The target is a TUDOR domain-containing protein annotated as hypervirulence associated, or possibly one domain of it. Its site is a patch of strands and neighboring loops, approached here by a 124-residue nanobody.

Target sequence: MAQRFKVGDHVTWNSEAGHVSGRIIRVHTSDTTYKGHNRRASKEEPQYEIKSDKTDHIAMHKDSALSQVDE

Starting nanobody: QVQLQESGGGLVQAGGSLRLSCATSTHLDRSWIIAWFRQAPGKEREFVAVLILIADYTDYANSVKNRFTISRDNAKNTVYLQMNSLKPEDTAVYYCAAVREAYNIEEPEEWDNWGQGTQVTVSS

Predicted starting complex, target first:
């Protein structure tokens, strides 16, 4: 299995606002539409929806953009 | 391992409401993910709603969005499904499910703790 993260995992990524963190809420392993844009996804390179720790903002990032935070 | 028991099903007219309850045998800490699924006769079990406790996040199948609400009462070890504006196509056996680890929450195979189900019948 190529998926590194499961639902609930705590992850970090870089944003325009700095280094941010959040929780995985959905895993996409096939192409999807997000905020009006097509996003490529596969089992080898999933796209993740993430709820920010500090806000109700939902972001989508590919696997390579994310790092896990230990709880 | 947790035991789940649904209740609150019944016969209701189209446009009506029901609230389903899922009692859990023990307190589910924030590491748990809880969902409702349903199965109509001759069909596969399908995803309805999910509560991801650690993220304080809920989501729904498109067919029930804005009509159904999943929630939890920590004091009673109970998860609810409020179903409003019911349609005949909502007729099914409803199951609650719980798991600690999931990758694809919409797949029934990801879930290892299930209740016995409660029948909801919506007449036209």
């Amino acid at each position: 299995m190529a998926q590194r993260f499961k639902v609930g995992d705590h992850v970090t990524w870089n944003s325009e606002a700095g280094h941010v963190s959040g929780r995985i809420i959905r895993v996409h392993t096939s192409d999807t539409t997000y905020k009006g844009h097509n996003r490529r996804a596969s089992k080898e390179e999933p796209q993740y929806e993430i709820k920010s720790d500090k806000t109700d903002h939902i972001a989508m990032h590919k696997d390579s953009a994310l790092s896990q935070v230990d709880e | 391992q947790v035991q789940l028991q649904e209740s609150g099903g019944g016969l209701v007219q189209a446009g009506g409401s029901l609230r389903l309850s899922c009692a859990t045998s023990t307190h589910l800490d924030r590491s748990w993910i809880i969902a409702w699924f349903r199965q109509a006769p001759g069909k596969e079990r399908e995803f309805v709603a999910v509560l991801i406790l650690i993220a304080d996040y809920t989501d729904y199948a498109n067919s029930v969005k804005n009509r159904f609400t999943i929630s939890r009462d920590n004091a009673k070890n109970t998860v609810y499904l409020q179903m409003n504006s019911l349609k005949p196509e909502d007729t099914a056996v409803y199951y609650c499910a719980a798991v600690r680890e999931a990758y694809n929450i919409e797949e029934p195979e990801e879930w290892d703790n299930w209740g016995q189900g409660t029948q909801v019948t919506v007449s036209s």

Every structure and effect described here is computed, not measured. Numbering runs sequentially along each chain, without an antibody scheme. Initially, the nanobody's CDR2 lies against target R23, I25 and K51, while CDR3 meets the target's Q3 to V7 loop and R26. All mutations are in the binder.

## Variant 1

A55R, D59V, Y103E and I105T come together. A55 touches target R23 and K51, D59 pairs with target R26, Y103 covers target Q3, F5 and K6, and I105 meets target V7. Engineered into the starting design, these mutations are predicted to loosen binding greatly. No reliable pose emerges, and we cannot single out a cause.

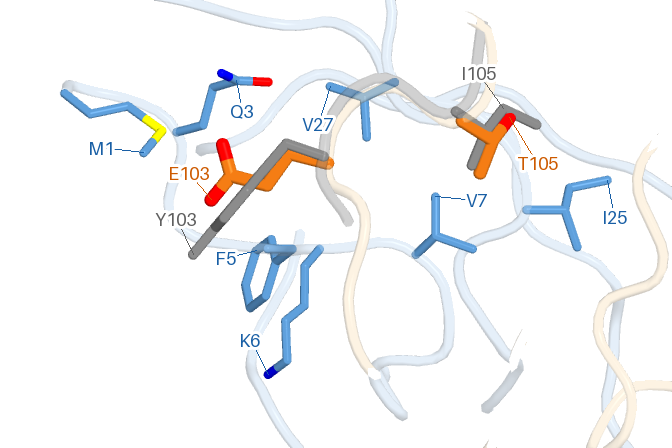
Y103E and I105T are overlaid on the earlier pose near target Q3, F5, K6 and V7, with old side chains gray, new ones orange and target residues blue. Only one of the repeated predictions is pictured each time, with dashes for its possible hydrogen bonds; the text follows the consensus of the predictions, so the two can differ.

## Variant 2

A102L and N104D alter CDR3, where A102 hydrogen-bonds to target V7, backbone to backbone, and N104 has no lasting contact. The double mutant looks like an improvement in the prediction and becomes the running best. L102 keeps the bond and D104 has no steady partner, so the contacts leave the gain unexplained.

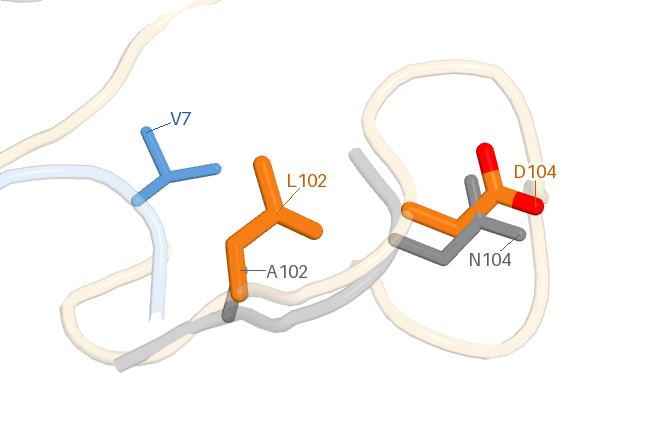
A102L and N104D are shown with target V7.

## Variant 3

A55L enlarges a CDR2 residue that rests on target R23 and makes a backbone hydrogen bond to target K51. Once it is made, the binder is expected to grip far more loosely than the running best. The pose becomes uncertain; perhaps leucine cannot fit while the loop is held this way.

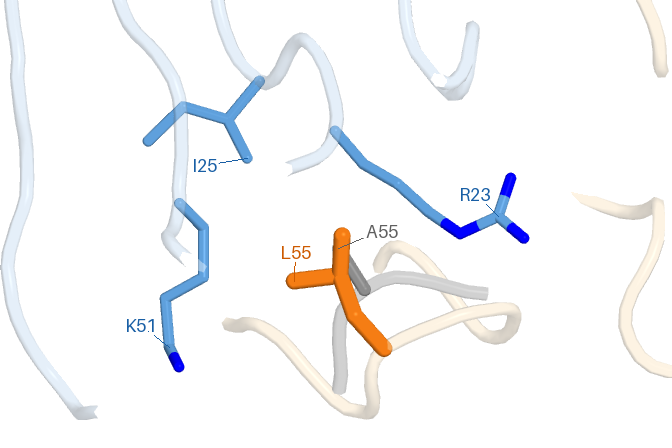
A55L is shown beside target R23, I25 and K51.

## Variant 4

I105P replaces a CDR3 side chain lying against target V7. Following this mutation, the complex is predicted to be more stable, and we carry it forward.

P105 rests on target R26, L102 now packs against target V7, and Y103 gains packing and a backbone hydrogen bond with target V27. Meanwhile, A55 and D56 lose their bonds to target K51, and D59 its salt bridge to target R26. Proline restricts the backbone, so it plausibly settles CDR3 against the target strand at some expense to CDR2.

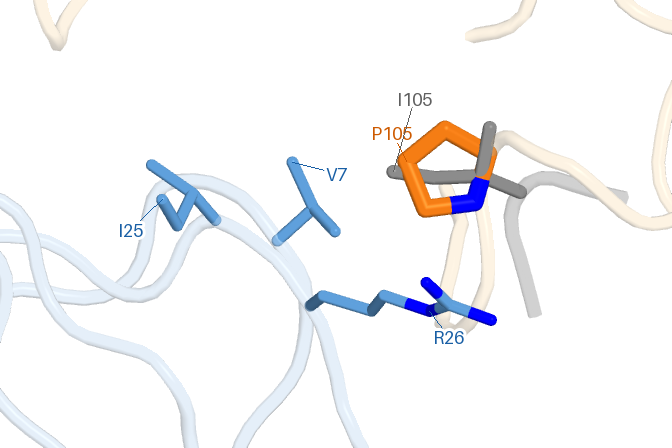
I105P is shown with target V7, I25 and R26.

## Variant 5

Y103I removes the ring that spans target Q3, F5, K6 and V27. Engineered into the running best, it sharply loosens predicted binding. Isoleucine keeps the backbone bond and still touches target K6 and V27, but misses Q3 and F5. The ring's broad reach is probably what matters.

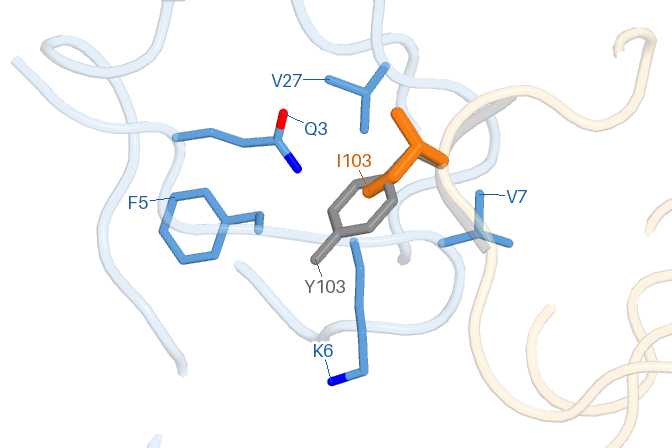
Y103I is shown among target Q3, F5, K6 and V27.

## Variant 6

A55L returns, with A55 now touching only target R23. Honestly, the modelled mutant looks like a wash, and the running best stands. Leucine reaches target R23 and K51, while binder I54 leaves target G8. The background differs from variant 3 only by I105P, which may have made room by releasing CDR2's bonds to target K51.

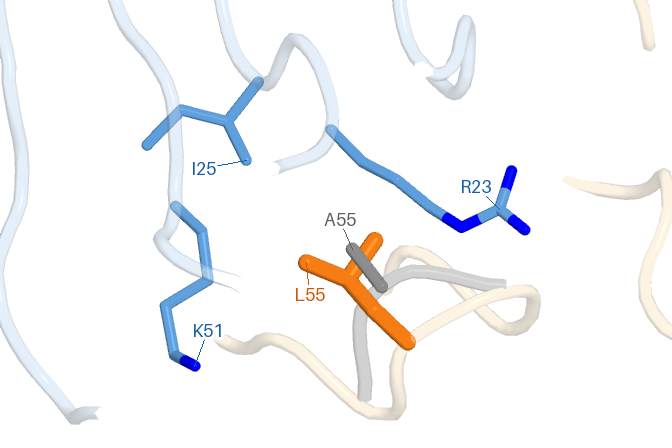
A55L is shown against target R23, I25 and K51.

## Variant 7

R30S, L102S, D104N and E106D are combined. R30 has no steady contact and L102 sits on target V7; in the running best, D104 and E106 both lie against target R26 and form salt bridges with it. Once these changes are made, the predicted grip is much looser.

S102 keeps only its backbone bond. At target R26, N104 lacks the salt bridge and P105 and D106 lack the packing, although D106 and D59 pair with its charge. Poorer CDR3 packing and the neutral residue at 104 may both contribute.

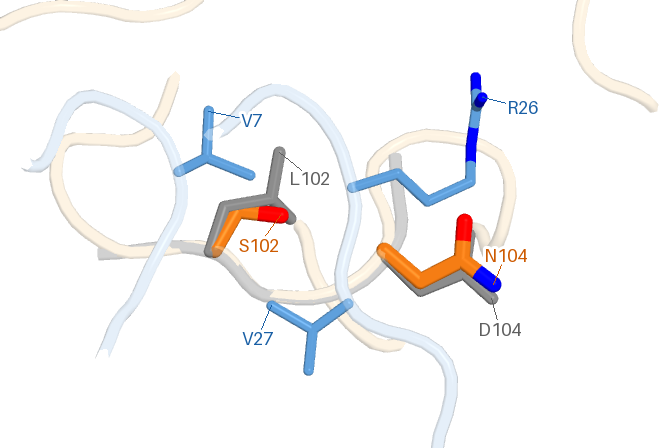
L102S and D104N are shown with target V7, R26 and V27.

## Variant 8

Y57P replaces the CDR2 tyrosine lying across target I25, K51 and I58. Following this mutation, the modelled complex is far less stable. Proline only grazes target R23 and K51. Binder T58 gains a backbone bond to target K51, and binder D59 meets target I25, close to the target's likewise negative E49. Lost ring packing probably hurts, perhaps along with backbone strain and repulsion.

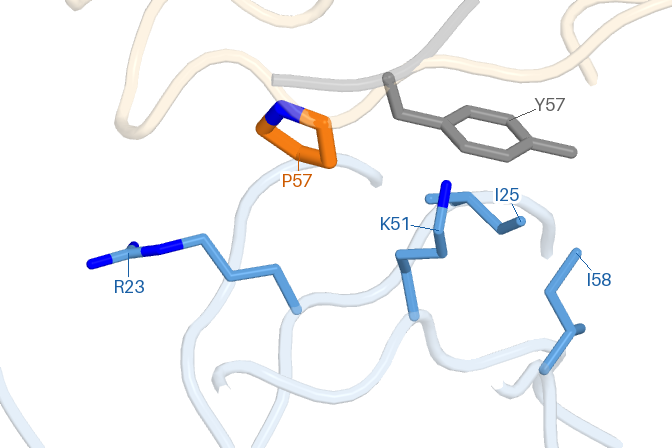
Y57P is shown near target R23, I25, K51 and I58.

## Variant 9

D104E lengthens the acid paired with target R26 by one methylene. In the prediction, this mutant looks like a big step backward. It has no dependable pose despite keeping the charge, which suggests that the carboxylate's exact placement matters.

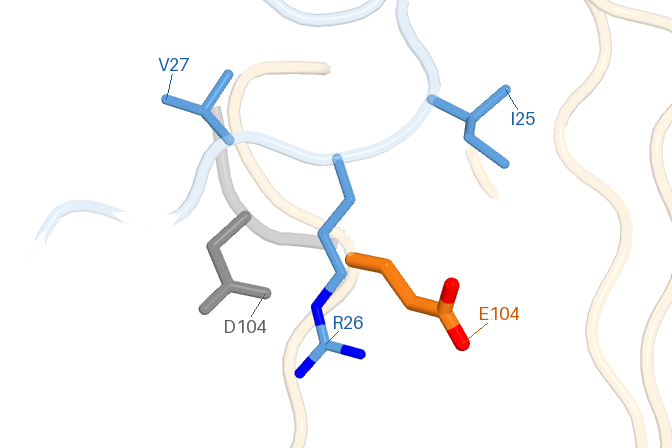
D104E is shown with target I25, R26 and V27.

## Variant 10

I52T, Y57G, E101D and L102E span CDR2 and CDR3. I52 touches target V7 and I25, Y57 covers target I25, K51 and I58, and E101 and L102 meet target K6 and V7, respectively. Once mutated, the binder is expected to hold far more loosely. Its placement is unresolved; stripping nonpolar cover from target V7 and I25 is a plausible cause.

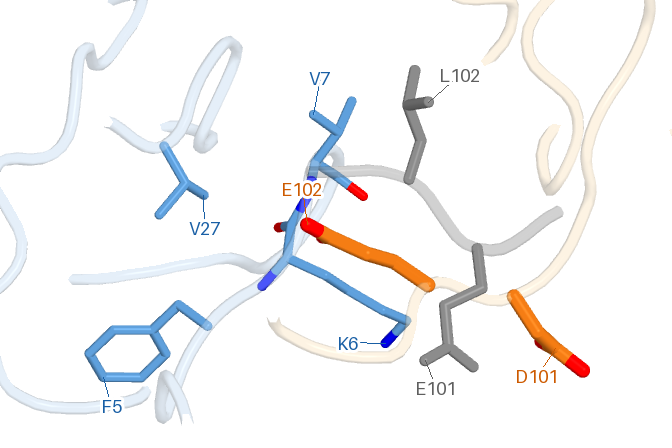
L102E and E101D are overlaid on the earlier pose beside target F5, K6, V7 and V27.

## Variant 11

Here we have I54Y, Y103F, D104S and E106Y. I54 contacts target G8 and R23, Y103 spans the target's Q3 loop and V27, and both acids pair with target R26. Following these mutations, the complex is predicted to be much less stable. With no trustworthy pose, I suspect the lost acids, but Y103F and I54Y cannot be judged separately.

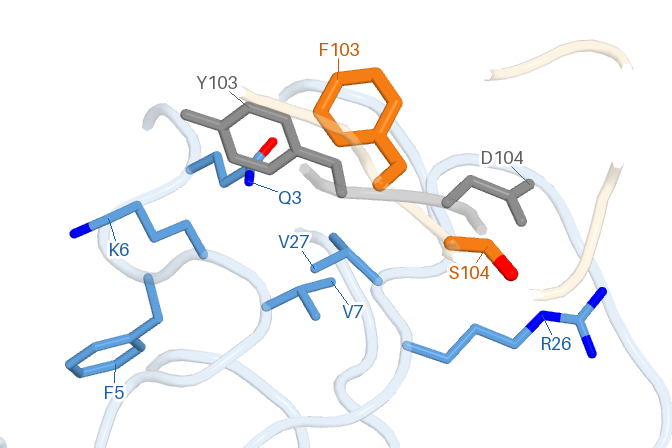
Y103F and D104S are shown with target Q3, F5, K6, R26 and V27.

## Variant 12

R30S alone changes a CDR1 residue with no persistent target contact. Engineered into the running best, it preserves predicted binding and is not kept. Serine finds no partner either, so variant 7's loss probably comes from its CDR3 mutations.

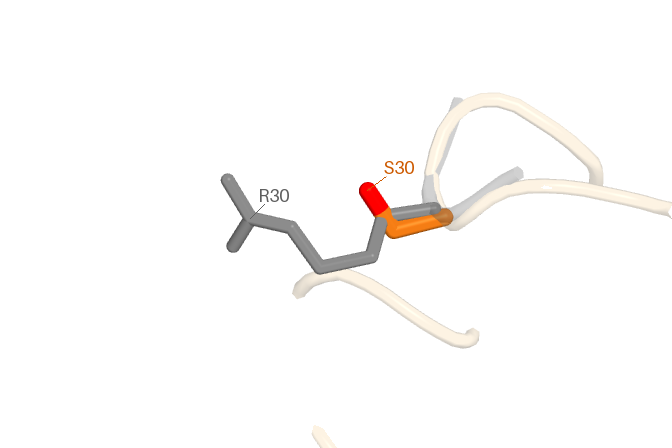
R30S is shown with no target residue near enough to draw.

## Variant 13

I54L, Y57S, Y103N and E106D all alter contact residues. I54 meets target G8 and R23, Y57 the patch around target I25, Y103 the patch around target F5, and E106 target R26. Honestly, the modelled mutant looks like a major step backward. It cannot be placed with confidence, possibly because small polar groups replace both rings.

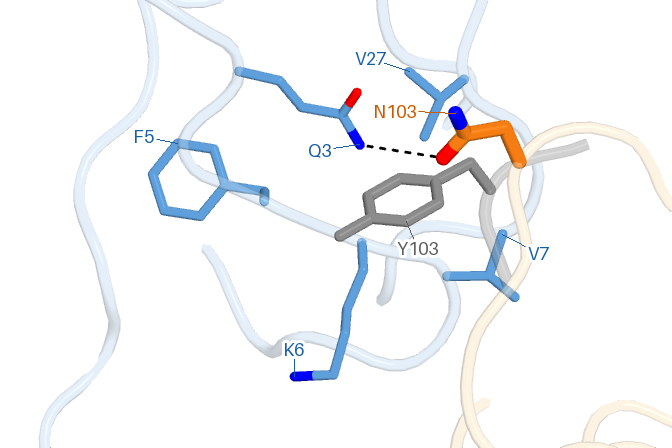
Y103N is shown among target Q3, F5, K6 and V27.

## Variant 14

E101W and D104Q replace acids that respectively lean on target K6 and pair with target R26. Once both are made, the computed grip is far looser than the running best's.

W101 still touches target K6, but Q104 bonds to the backbone of target V27 instead. Binder E106 stops packing against target R26, while A55 and D59 regain their original polar contacts. The lost salt bridge at 104 is the likelier cause, though it is not isolated.

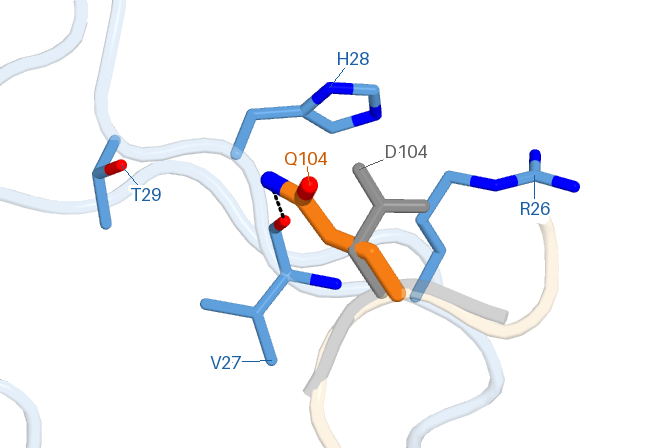
D104Q is shown beside target R26, V27, H28 and T29.

## Variant 15

I34V, A55L, L102I and E107R come together. A55 touches target R23 and L102 holds target V7, while I34 and E107 have no steady contact. Following these mutations, the predicted complex is more stable, and this becomes the running best.

L55 adds target K51, I102 keeps both packing and backbone bond, and R107 just brushes target T29. Binder I54 and Y57 lose target G8 and I58, respectively, and binder D59 approaches target E49. A55L alone is neutral in variant 6, so the gain seems to need something else in the set; the contacts do not say what.

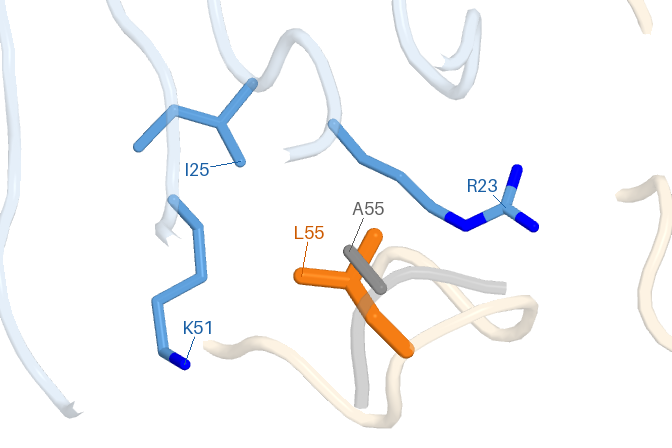
A55L is shown with target R23, I25 and K51.

## Variant 16

D104L puts a similarly branched hydrocarbon in place of the acid paired with target R26. Engineered into the running best, it is predicted to loosen binding severely. No convincing pose remains, consistent with a need for a short, charged side chain here.

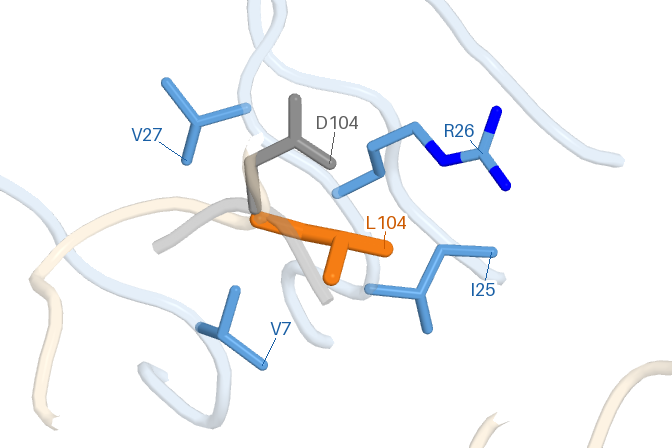
D104L is shown near target V7, I25, R26 and V27.

## What the target wants

The best design overall is variant 15, predicted to bind far better than the start. It carries I34V, A55L, A102I, N104D, I105P and E107R.

Final nanobody: QVQLQESGGGLVQAGGSLRLSCATSTHLDRSWIVAWFRQAPGKEREFVAVLILILDYTDYANSVKNRFTISRDNAKNTVYLQMNSLKPEDTAVYYCAAVREIYDPERPEEWDNWGQGTQVTVSS

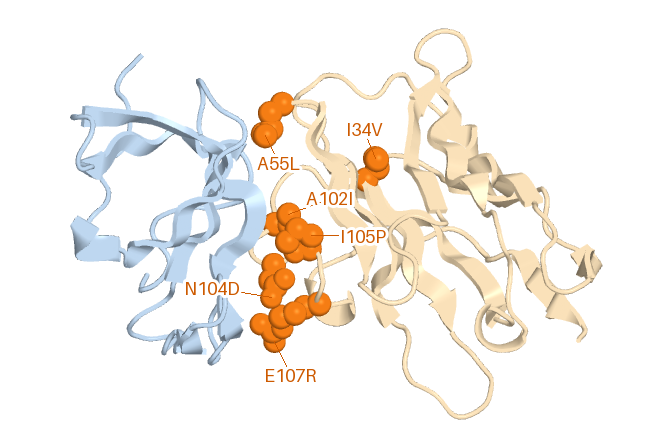
The final complex shows the target in pale blue, the binder in pale orange and side chains changed from the start as orange spheres.

The predictions favor a CDR3 whose backbone bonds to target V7 and V27. That goes with leucine or isoleucine at binder position 102, tyrosine at 103 reaching target Q3 and F5, and proline at 105. Binder D104 and E106 engage target R26, with the stronger evidence for D104. They also favor nonpolar cover over target V7 and I25, supplied by binder I33, I52 and Y57, while binder I54 and L55 rest on target R23.

The changes to avoid are trading Y103 or Y57 for smaller, nonaromatic residues, and lengthening or neutralizing D104 once it pairs with target R26. Leucine at binder position 55 depends on context: the predictions tolerate it only in designs that already carry P105.